Researcher: The target is a plasmid stabilization system protein from Bacteria candidate phyla: MELRFRESAVVDVRTFVTSYIEGFFELYSDTGIWSEDAILQNVFSNGEKLFRDLYDAIEMQLSGSRVLGRKKLDRGWYECRFRSGTRLIIVYYSEDKKARIRWIESMHIERKPIIF

The starting minibinder is: MAKKEEKKLKKQQREIFKILKSPPTSEELKEFMEDLKELMKKAKELLKEVKKSPDSGSPEVKRLIRAIRLFAVVLIVIILLIYAWERYFGRRQ

Structure prediction before any mutation:
């Protein structure tokens, strides 16, 4: 199945990562422990890794012809719950069987405290 | 004076994060990226001016210099994350 992301799902991911990065900058600005170069490298690297890990986890769980452990919802939607590392991810998706497309409609990504 | 400038930079940073949480169109994202680049130019210019100040060694000015550097780092990180976001979650419609 081909995976495609609805705009609402893209916004969910962007909002999550943006909030994560914003929290990190707020915490760091109070401590002053890290140089500006260290902040750039660690924050960007962690953020890029977060995008990559989220995408890879979603593709692993949802790109196949069958989705294990899915829950059928109203109006032809499905819910799939899984973990990426320790982080719970809930994906809501629909299927266009004619086009062989699995549309990712929205997501919930568990928020965790930022730890240095 | 340095306290007023530091407060302005923190307010701008919060506004930038608010914009990123909204769904931009391709055109809005293009305009937003250009605004970030312009803010980078202004931050570099402000940093040069503050470093030339006779008071550049004072604790207040040193704190402002750090705030300007952090603001520039934030802008760079955001630009890079927009590229990463497009790589992994770019339009597949």
């Amino acid at each position: 199945m081909e995976l495609r992301f609805r705009e609402s799902a893209v916004v969910d991911v962007r909002t999550f990562v943006t909030s994560y990065i914003e929290g990190f900058f707020e915490l760091y600005s109070d401590t002053g422990i890290w140089s500006e170069d260290a902040i750039l490298q660690n924050v960007f690297s962690n953020g890029e890794k977060l995008f990559r890990d989220l995408y890879d986890a979603i593709e692993m769980q949802l790109s196949g012809s069958r989705v294990l452990g899915r829950k059928k919802l109203d109006r032809g939607w499905y819910e799939c719950r899984f973990r990426s590392g320790t982080r719970l991810i809930i994906v809501y998706y629909s299927e266009d069987k004619k086009a062989r497309i699995r549309w990712i409609e929205s997501m919930h990504i568990e928020r965790k405290p930022i730890i240095f | 004076m340095a306290k007023k400038e530091e407060k302005k930079l923190k307010k701008q940073q919060r506004e930038i994060f608010k914009i990123l949480k909204s769904p931009p169109t391709s055109e809005e994202l293009k305009e937003f990226m250009e605004d970030l680049k312009e803010l980078m130019k202004k931050a570099k210019e402000l940093l040069k001016e503050v470093k030339k100040s006779p008071d550049s060694g004072s604790p207040e000015v040193k704190r402002l210099i750090r705030a300007i550097r952090l603001f520039a780092v934030v802008l760079i990180v955001i630009i890079l994350l927009i590229y990463a976001w497009e790589r992994y979650f770019g339009r597949r419609q």

Where do they meet?

Modeller: Binder helices 1 and 3 cover a largely hydrophobic target surface running from Phe25 past Phe44 to Phe51 and Tyr55, bordered by Arg14 and Glu22. All structures and binding effects here are computed, not measured.

Researcher: Should the binder mutant Phe17His with Leu80Gln be considered a gain-of-binding variant?

Modeller: No, predicted binding falls sharply, and no reliable pose emerges. Phe17 in helix 1 lay against target Ile21 and Phe25, and Leu80 in helix 3 against target Phe44. Polar replacements probably suit these oily surfaces poorly.

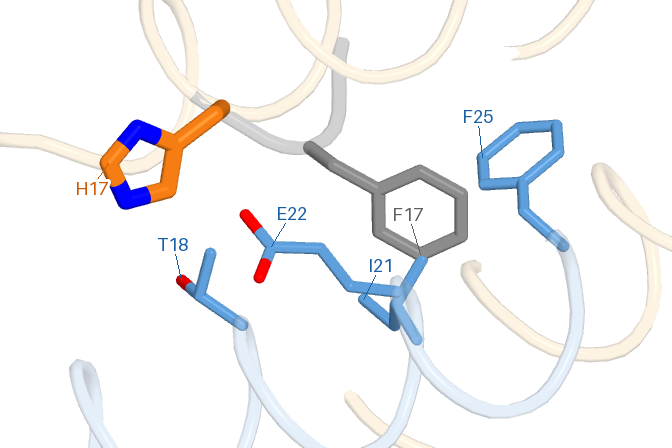
Phe17His near target Thr18, Ile21, Glu22 and Phe25, with the old side chain gray, the new orange and target residues blue. Throughout, dashed lines are the polar contacts of just the one model drawn; only those that persist from model to model count as bonds in the text.

Researcher: How do Leu70Ile, Ala84Leu and Trp85Phe look for binding?

Modeller: Very poor; predicted binding collapses, leaving no trustworthy pose. In helix 3, Leu70 met target Phe25 and Tyr28, Ala84 grazed Glu48 and Phe51, and Trp85 met Arg14 and Phe51. Leucine may overcrowd position 84, though nothing here isolates it.

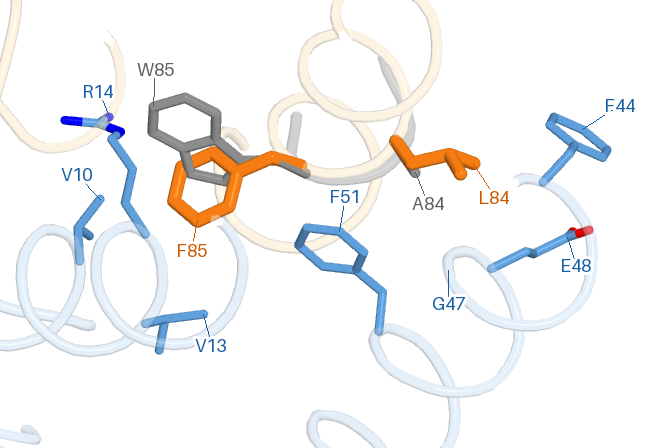
Trp85Phe and Ala84Leu near target Arg14, Glu48 and Phe51.

Researcher: Is Lys4Glu with Pro24Gln and Leu70Ile deleterious to binding?

Modeller: No, it is predicted to be advantageous and becomes the working design. Position 4 makes no steady contact, while loop residue Gln24 and Ile70 touch the target more lightly than their predecessors. Binder Leu20 and Val73 gain packing on target Arg14 and Phe25 respectively, so the benefit may be indirect.

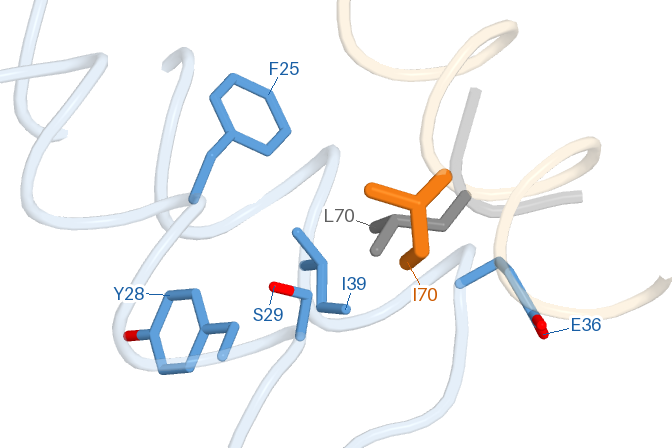
Leu70Ile near target Phe25, Tyr28, Glu36 and Ile39.

Researcher: Does Leu20Ala with Ser22Tyr gain binding?

Modeller: No, it loses heavily in the prediction. Binder Leu20 packed on target Arg14 and Thr18, and both it and loop residue Ser22 made backbone hydrogen bonds to Arg14. The replacements only brush the target, apparently loosening the hold on that arginine.

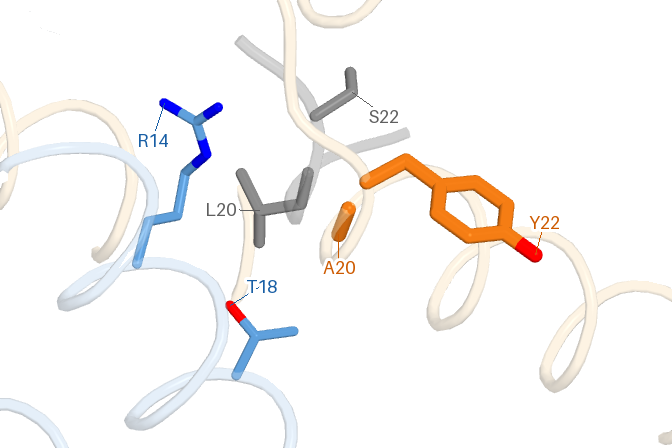
Leu20Ala and Ser22Tyr near target Arg14 and Thr18.

Researcher: How about Arg69Leu, Leu80Ala and Arg92Tyr?

Modeller: Poor; modelled binding deteriorates. Positions 69 and 80 still touch target Glu36 and Phe44. Arg92, in the binder's tail, hydrogen-bonded to the target backbone at Leu3 and Phe5 and formed a salt bridge with Glu59. Neutral tyrosine keeps none of these bonds, a likely cost.

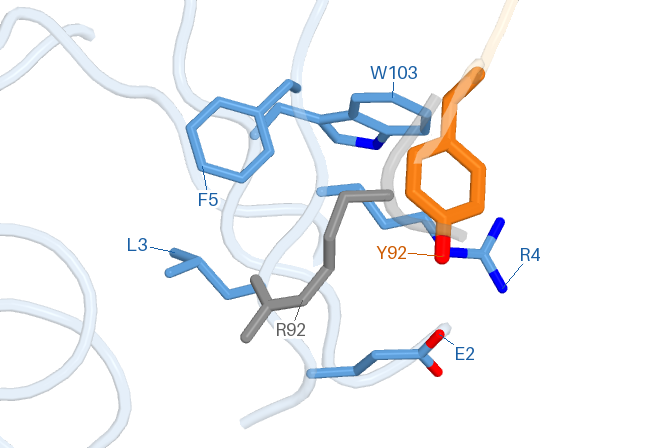
Arg92Tyr near target Leu3, Arg4 and Phe5, with the old binder laid onto the new pose.

Researcher: Is Gln13Asn with Phe89Met deleterious?

Modeller: Yes, predicted binding weakens. Binder Gln13 only skimmed target Phe25, and asparagine makes no steady contact. Phe89 in helix 3 nestled among target Phe5, Val10, Val13, Phe51 and Tyr55. Methionine loses Tyr55, suggesting that a flat ring fills this pocket better than a flexible chain.

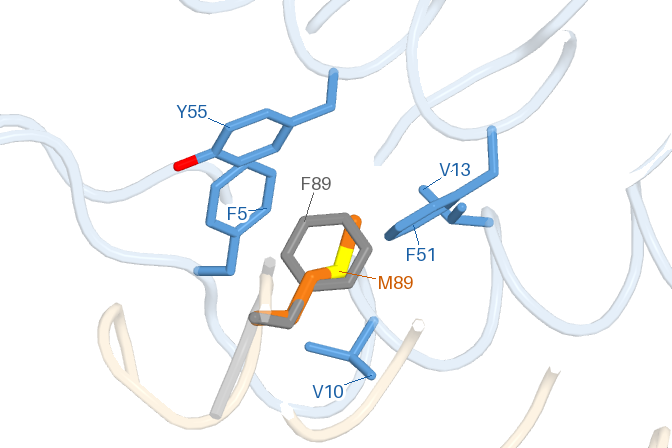
Phe89Met among target Phe5, Val10, Val13, Phe51 and Tyr55.

Researcher: Should Ser22Gly, Val73Asn and Leu81Phe count as a gain of binding?

Modeller: No, a predicted loss. Gly22 keeps the backbone bond to target Arg14. In helix 3, Phe81 trades target Phe44 and Glu48 for Val17, Gly47 and Phe51. Polar Asn73 gives up valine's packing on target Phe25, Glu36 and Leu40, plausibly a poor exchange on a mostly greasy patch.

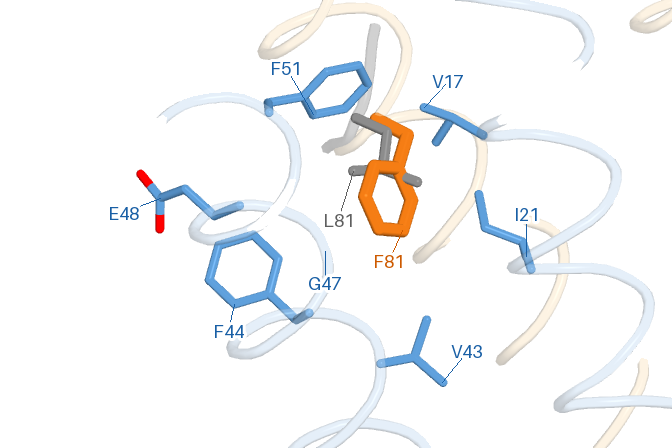
Leu81Phe near target Val17, Ile21, Phe44 and Phe51.

Researcher: How does Ile19Thr with Trp85Phe look?

Modeller: Promising: predicted binding improves, and this becomes the working design. Position 19 has no steady target contact either way. Phe85 keeps tryptophan's contacts with target Arg14, Val17 and Phe51 and adds Val13, so the smaller ring may seat better.

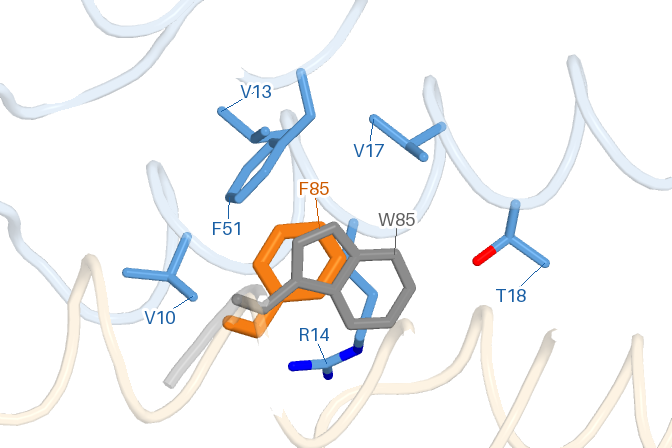
Trp85Phe near target Val13, Arg14, Val17 and Phe51.

Researcher: Does Lys21Arg with Phe85Trp harm binding?

Modeller: Yes, it is predicted to be deleterious. Arg21 in helix 1 preserves lysine's salt bridge with target Glu22 but drops the backbone bond to Thr15. Restored Trp85 touches target Val10 and Phe51, losing Val13, Arg14 and Val17, which again suggests phenylalanine fits better.

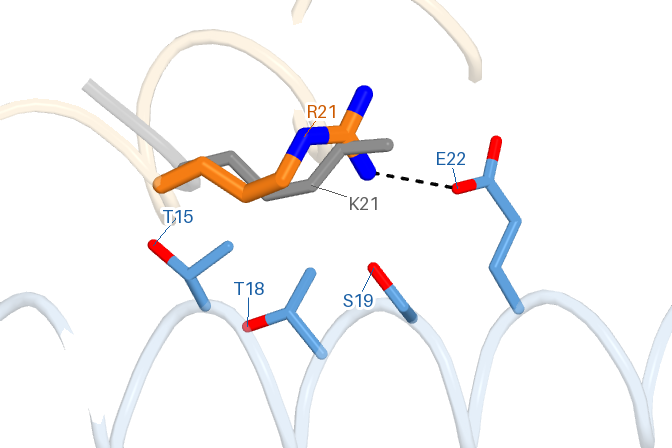
Lys21Arg near target Thr15, Thr18 and Glu22.

Researcher: Is Arg87Glu with Tyr88Ala a gain-of-binding mutant?

Modeller: Yes, it gains predicted binding and becomes the working design. Position 87 makes no steady contact before or after. Ala88 retains packing on target Phe51 and Tyr55 and adds a backbone hydrogen bond to Tyr55. A small side chain may let helix 3 approach closely, although the charge reversal could also contribute.

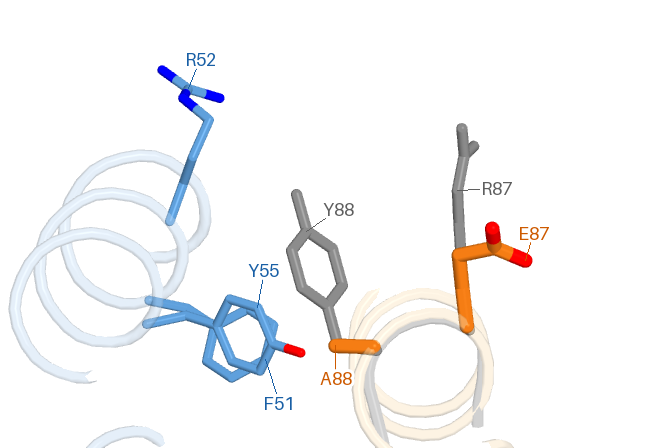
Tyr88Ala and Arg87Glu near target Phe51, Arg52 and Tyr55.

Researcher: How do Leu81Phe, Phe89Asn and Arg92Asn look?

Modeller: Poor; computed binding declines. Phe81 touches more of the target than leucine did, but Asn89 all but vacates the aromatic pocket, and Asn92 loses arginine's hydrogen bonds and its salt bridge to target Glu59. Those losses probably outweigh any added packing.

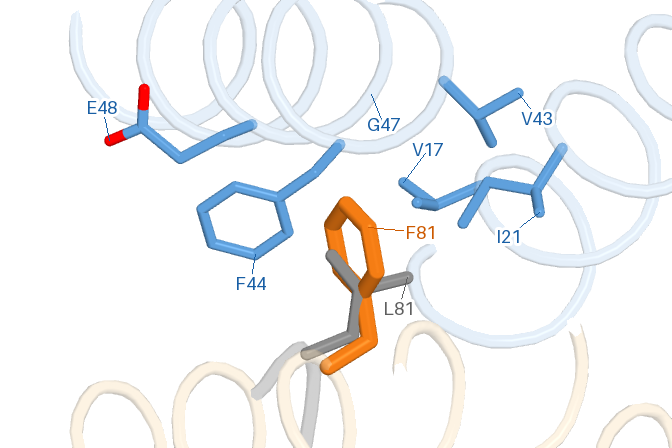
Leu81Phe near target Val17, Ile21, Phe44 and Glu48.

Researcher: Is Phe17Leu with Lys21His deleterious?

Modeller: Yes, severely, by prediction. Leu17 keeps target Phe25 but loses Glu22. His21 hydrogen-bonds to target Thr18 but forfeits the Glu22 salt bridge, as expected for a mostly uncharged side chain. Binder Leu20 and Ser22 also release target Arg14.

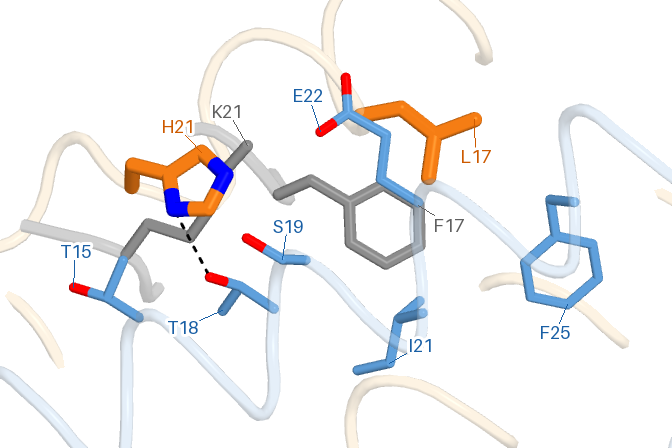
Lys21His and Phe17Leu near target Thr18, Glu22 and Phe25.

Researcher: Do Lys21Glu, Arg66Tyr and Arg92Ile gain binding?

Modeller: No, the predicted loss is large. Tyr66 in helix 3 preserves arginine's contacts with target Gly32 and Trp34. However, Glu21 puts a negative charge beside target Glu22, and Ile92 disengages. Losing both salt bridges and adding repulsion is the likely explanation.

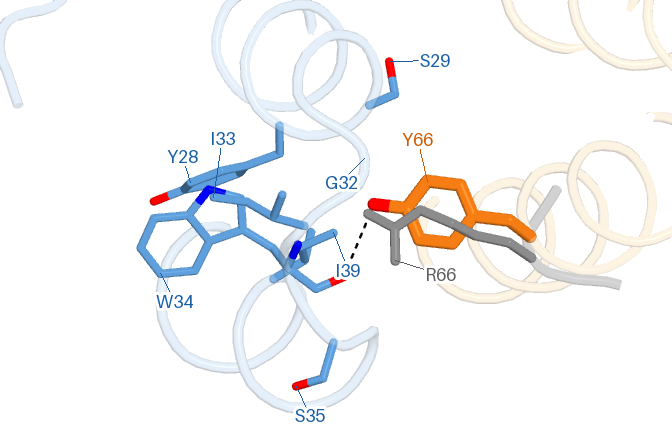
Arg66Tyr near target Tyr28, Gly32 and Trp34.

Researcher: How does Phe17Ile with Phe89Trp look?

Modeller: Very poor; predicted binding drops steeply, with no dependable pose to inspect. Isoleucine removes the ring that lay on target Phe25, and tryptophan may be too bulky for the pocket around target Phe5 and Phe51. Either could be responsible.

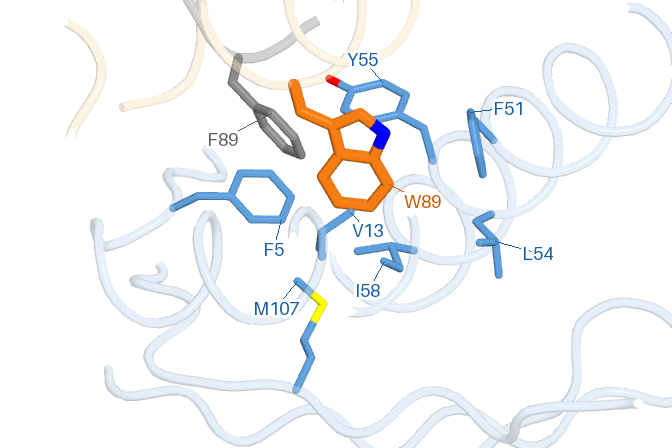
Phe89Trp near target Phe5, Val13, Phe51 and Tyr55.

Researcher: Is Leu29Ala with Arg69Gly and Ala88Glu deleterious?

Modeller: Yes, strongly so in the model. Ala29 in helix 2 loses leucine's contact with target Arg14. Gly69 scarcely reaches target Glu36 and may destabilize helix 3. Glu88 brings charge beside target Phe51 and loses both packing and hydrogen bonding with Tyr55.

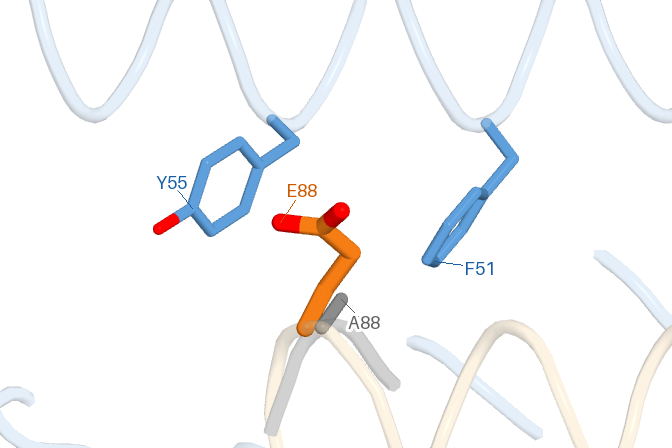
Ala88Glu near target Phe51 and Tyr55.

Researcher: Should Val77Ile with Gln93Arg be considered gain-of-binding?

Modeller: No, predicted binding is about neutral, so the working design stays. In helix 3, Ile77 swaps target Phe25 and Phe44 for Leu40 and Val43. Terminal Arg93 adds a backbone bond to target Arg4 and a salt bridge with Glu7, but sits near positive Arg14. These effects may cancel.

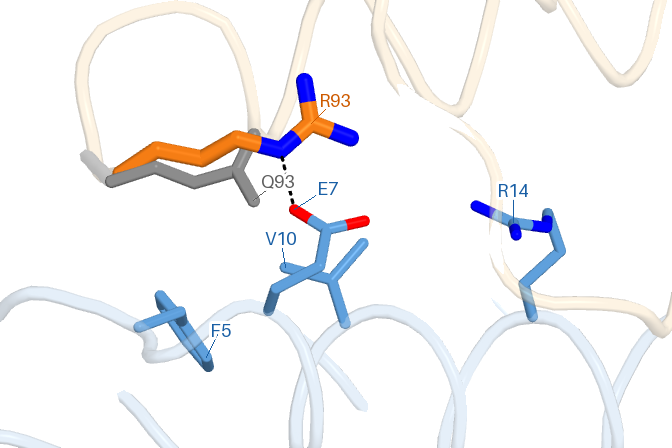
Gln93Arg near target Glu7, Val10 and Arg14.

Researcher: How do Val73Ala, Ala88Tyr and Arg92Asn look?

Modeller: Poor; predicted binding worsens. Ala73 no longer reaches target Glu36, and Tyr88 loses the backbone bond to target Tyr55. Asn92 still pairs with the target's Phe5 backbone and gains a bond to Tyr55, but cannot replace the Glu59 salt bridge.

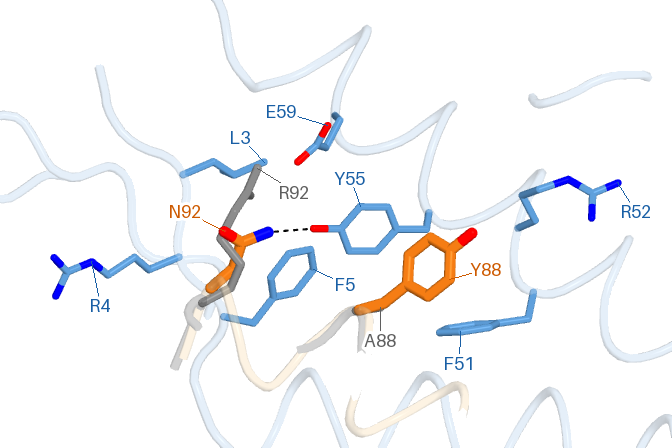
Arg92Asn and Ala88Tyr near target Phe5, Tyr55 and Glu59.

Researcher: Is Arg69His with Gln93Asn deleterious?

Modeller: Yes, predicted binding falls a long way. Shorter His69 loses target Glu36, while Asn93 exchanges packing on target Val10 for hydrogen bonds to Arg4 and Phe5. These contacts do not readily explain so large a drop.

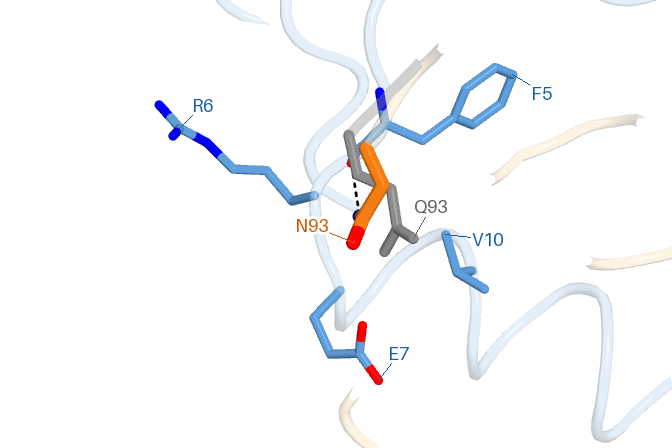
Gln93Asn near target Phe5, Glu7 and Val10.

Researcher: Does Leu29Trp with Ala88Leu gain binding?

Modeller: No, it suffers a large predicted loss. Trp29 still meets target Arg14, but Leu88 trades target Tyr55 for Arg52, and binder Phe89 loses target Val10 and Phe51. Extra bulk at 88 may push its neighbour partly out of the pocket.

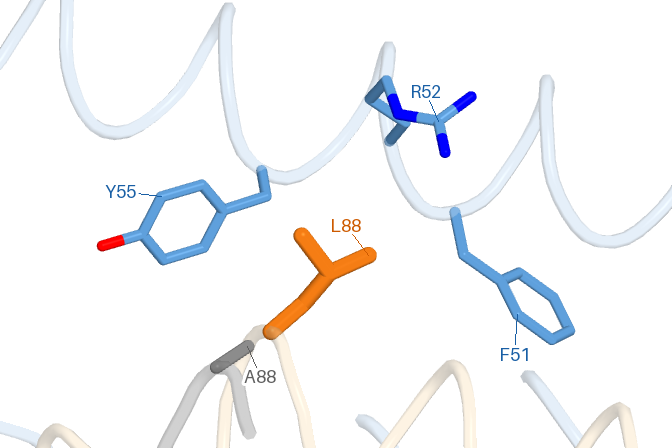
Ala88Leu near target Phe51, Arg52 and Tyr55.

Researcher: Which design is best overall?

Modeller: The working design, carrying Lys4Glu, Ile19Thr, Pro24Gln, Leu70Ile, Trp85Phe, Arg87Glu and Tyr88Ala. It is predicted to bind far better than the start, with a confidently modelled interface: MAKEEEKKLKKQQREIFKTLKSPQTSEELKEFMEDLKELMKKAKELLKEVKKSPDSGSPEVKRLIRAIRIFAVVLIVIILLIYAFEEAFGRRQ

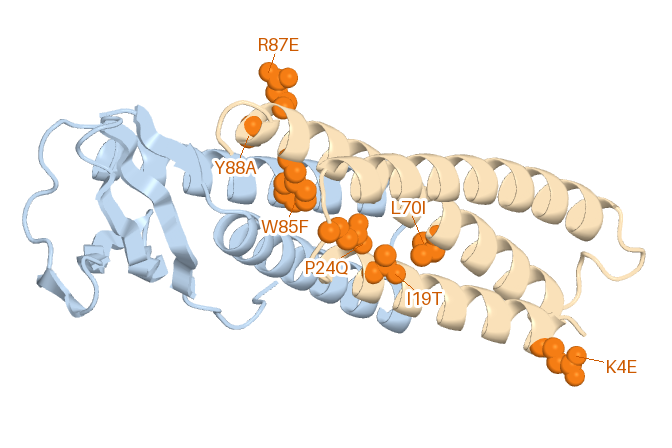
The final complex, target pale blue and binder pale orange, with side chains that differ from the start as orange spheres.

Researcher: What does this target want from a binder?

Modeller: Mutations came in groups, so individual preferences are inferences. The predictions favor phenylalanine at binder 17 against target Phe25, at 85 against Val17 and Phe51, and at 89 in the pocket lined by Phe5, Phe51 and Tyr55. Hydrophobic binder residues at 73, 77, 80 and 81 cover the stretch between, while Leu20, Ser22 and Leu29 hold target Arg14.

They also favor positive charge at binder Lys21 and Arg92, opposite target Glu22 and Glu59, a long arginine at 69 beside target Glu36, and alanine at 88. Alanine probably suits 84 too, since both mutations that accompanied Ala84Leu appear in the best design. Avoid polar residues on the hydrophobic face, negative charge at 21, and extra bulk at 84, 85, 88 or 89.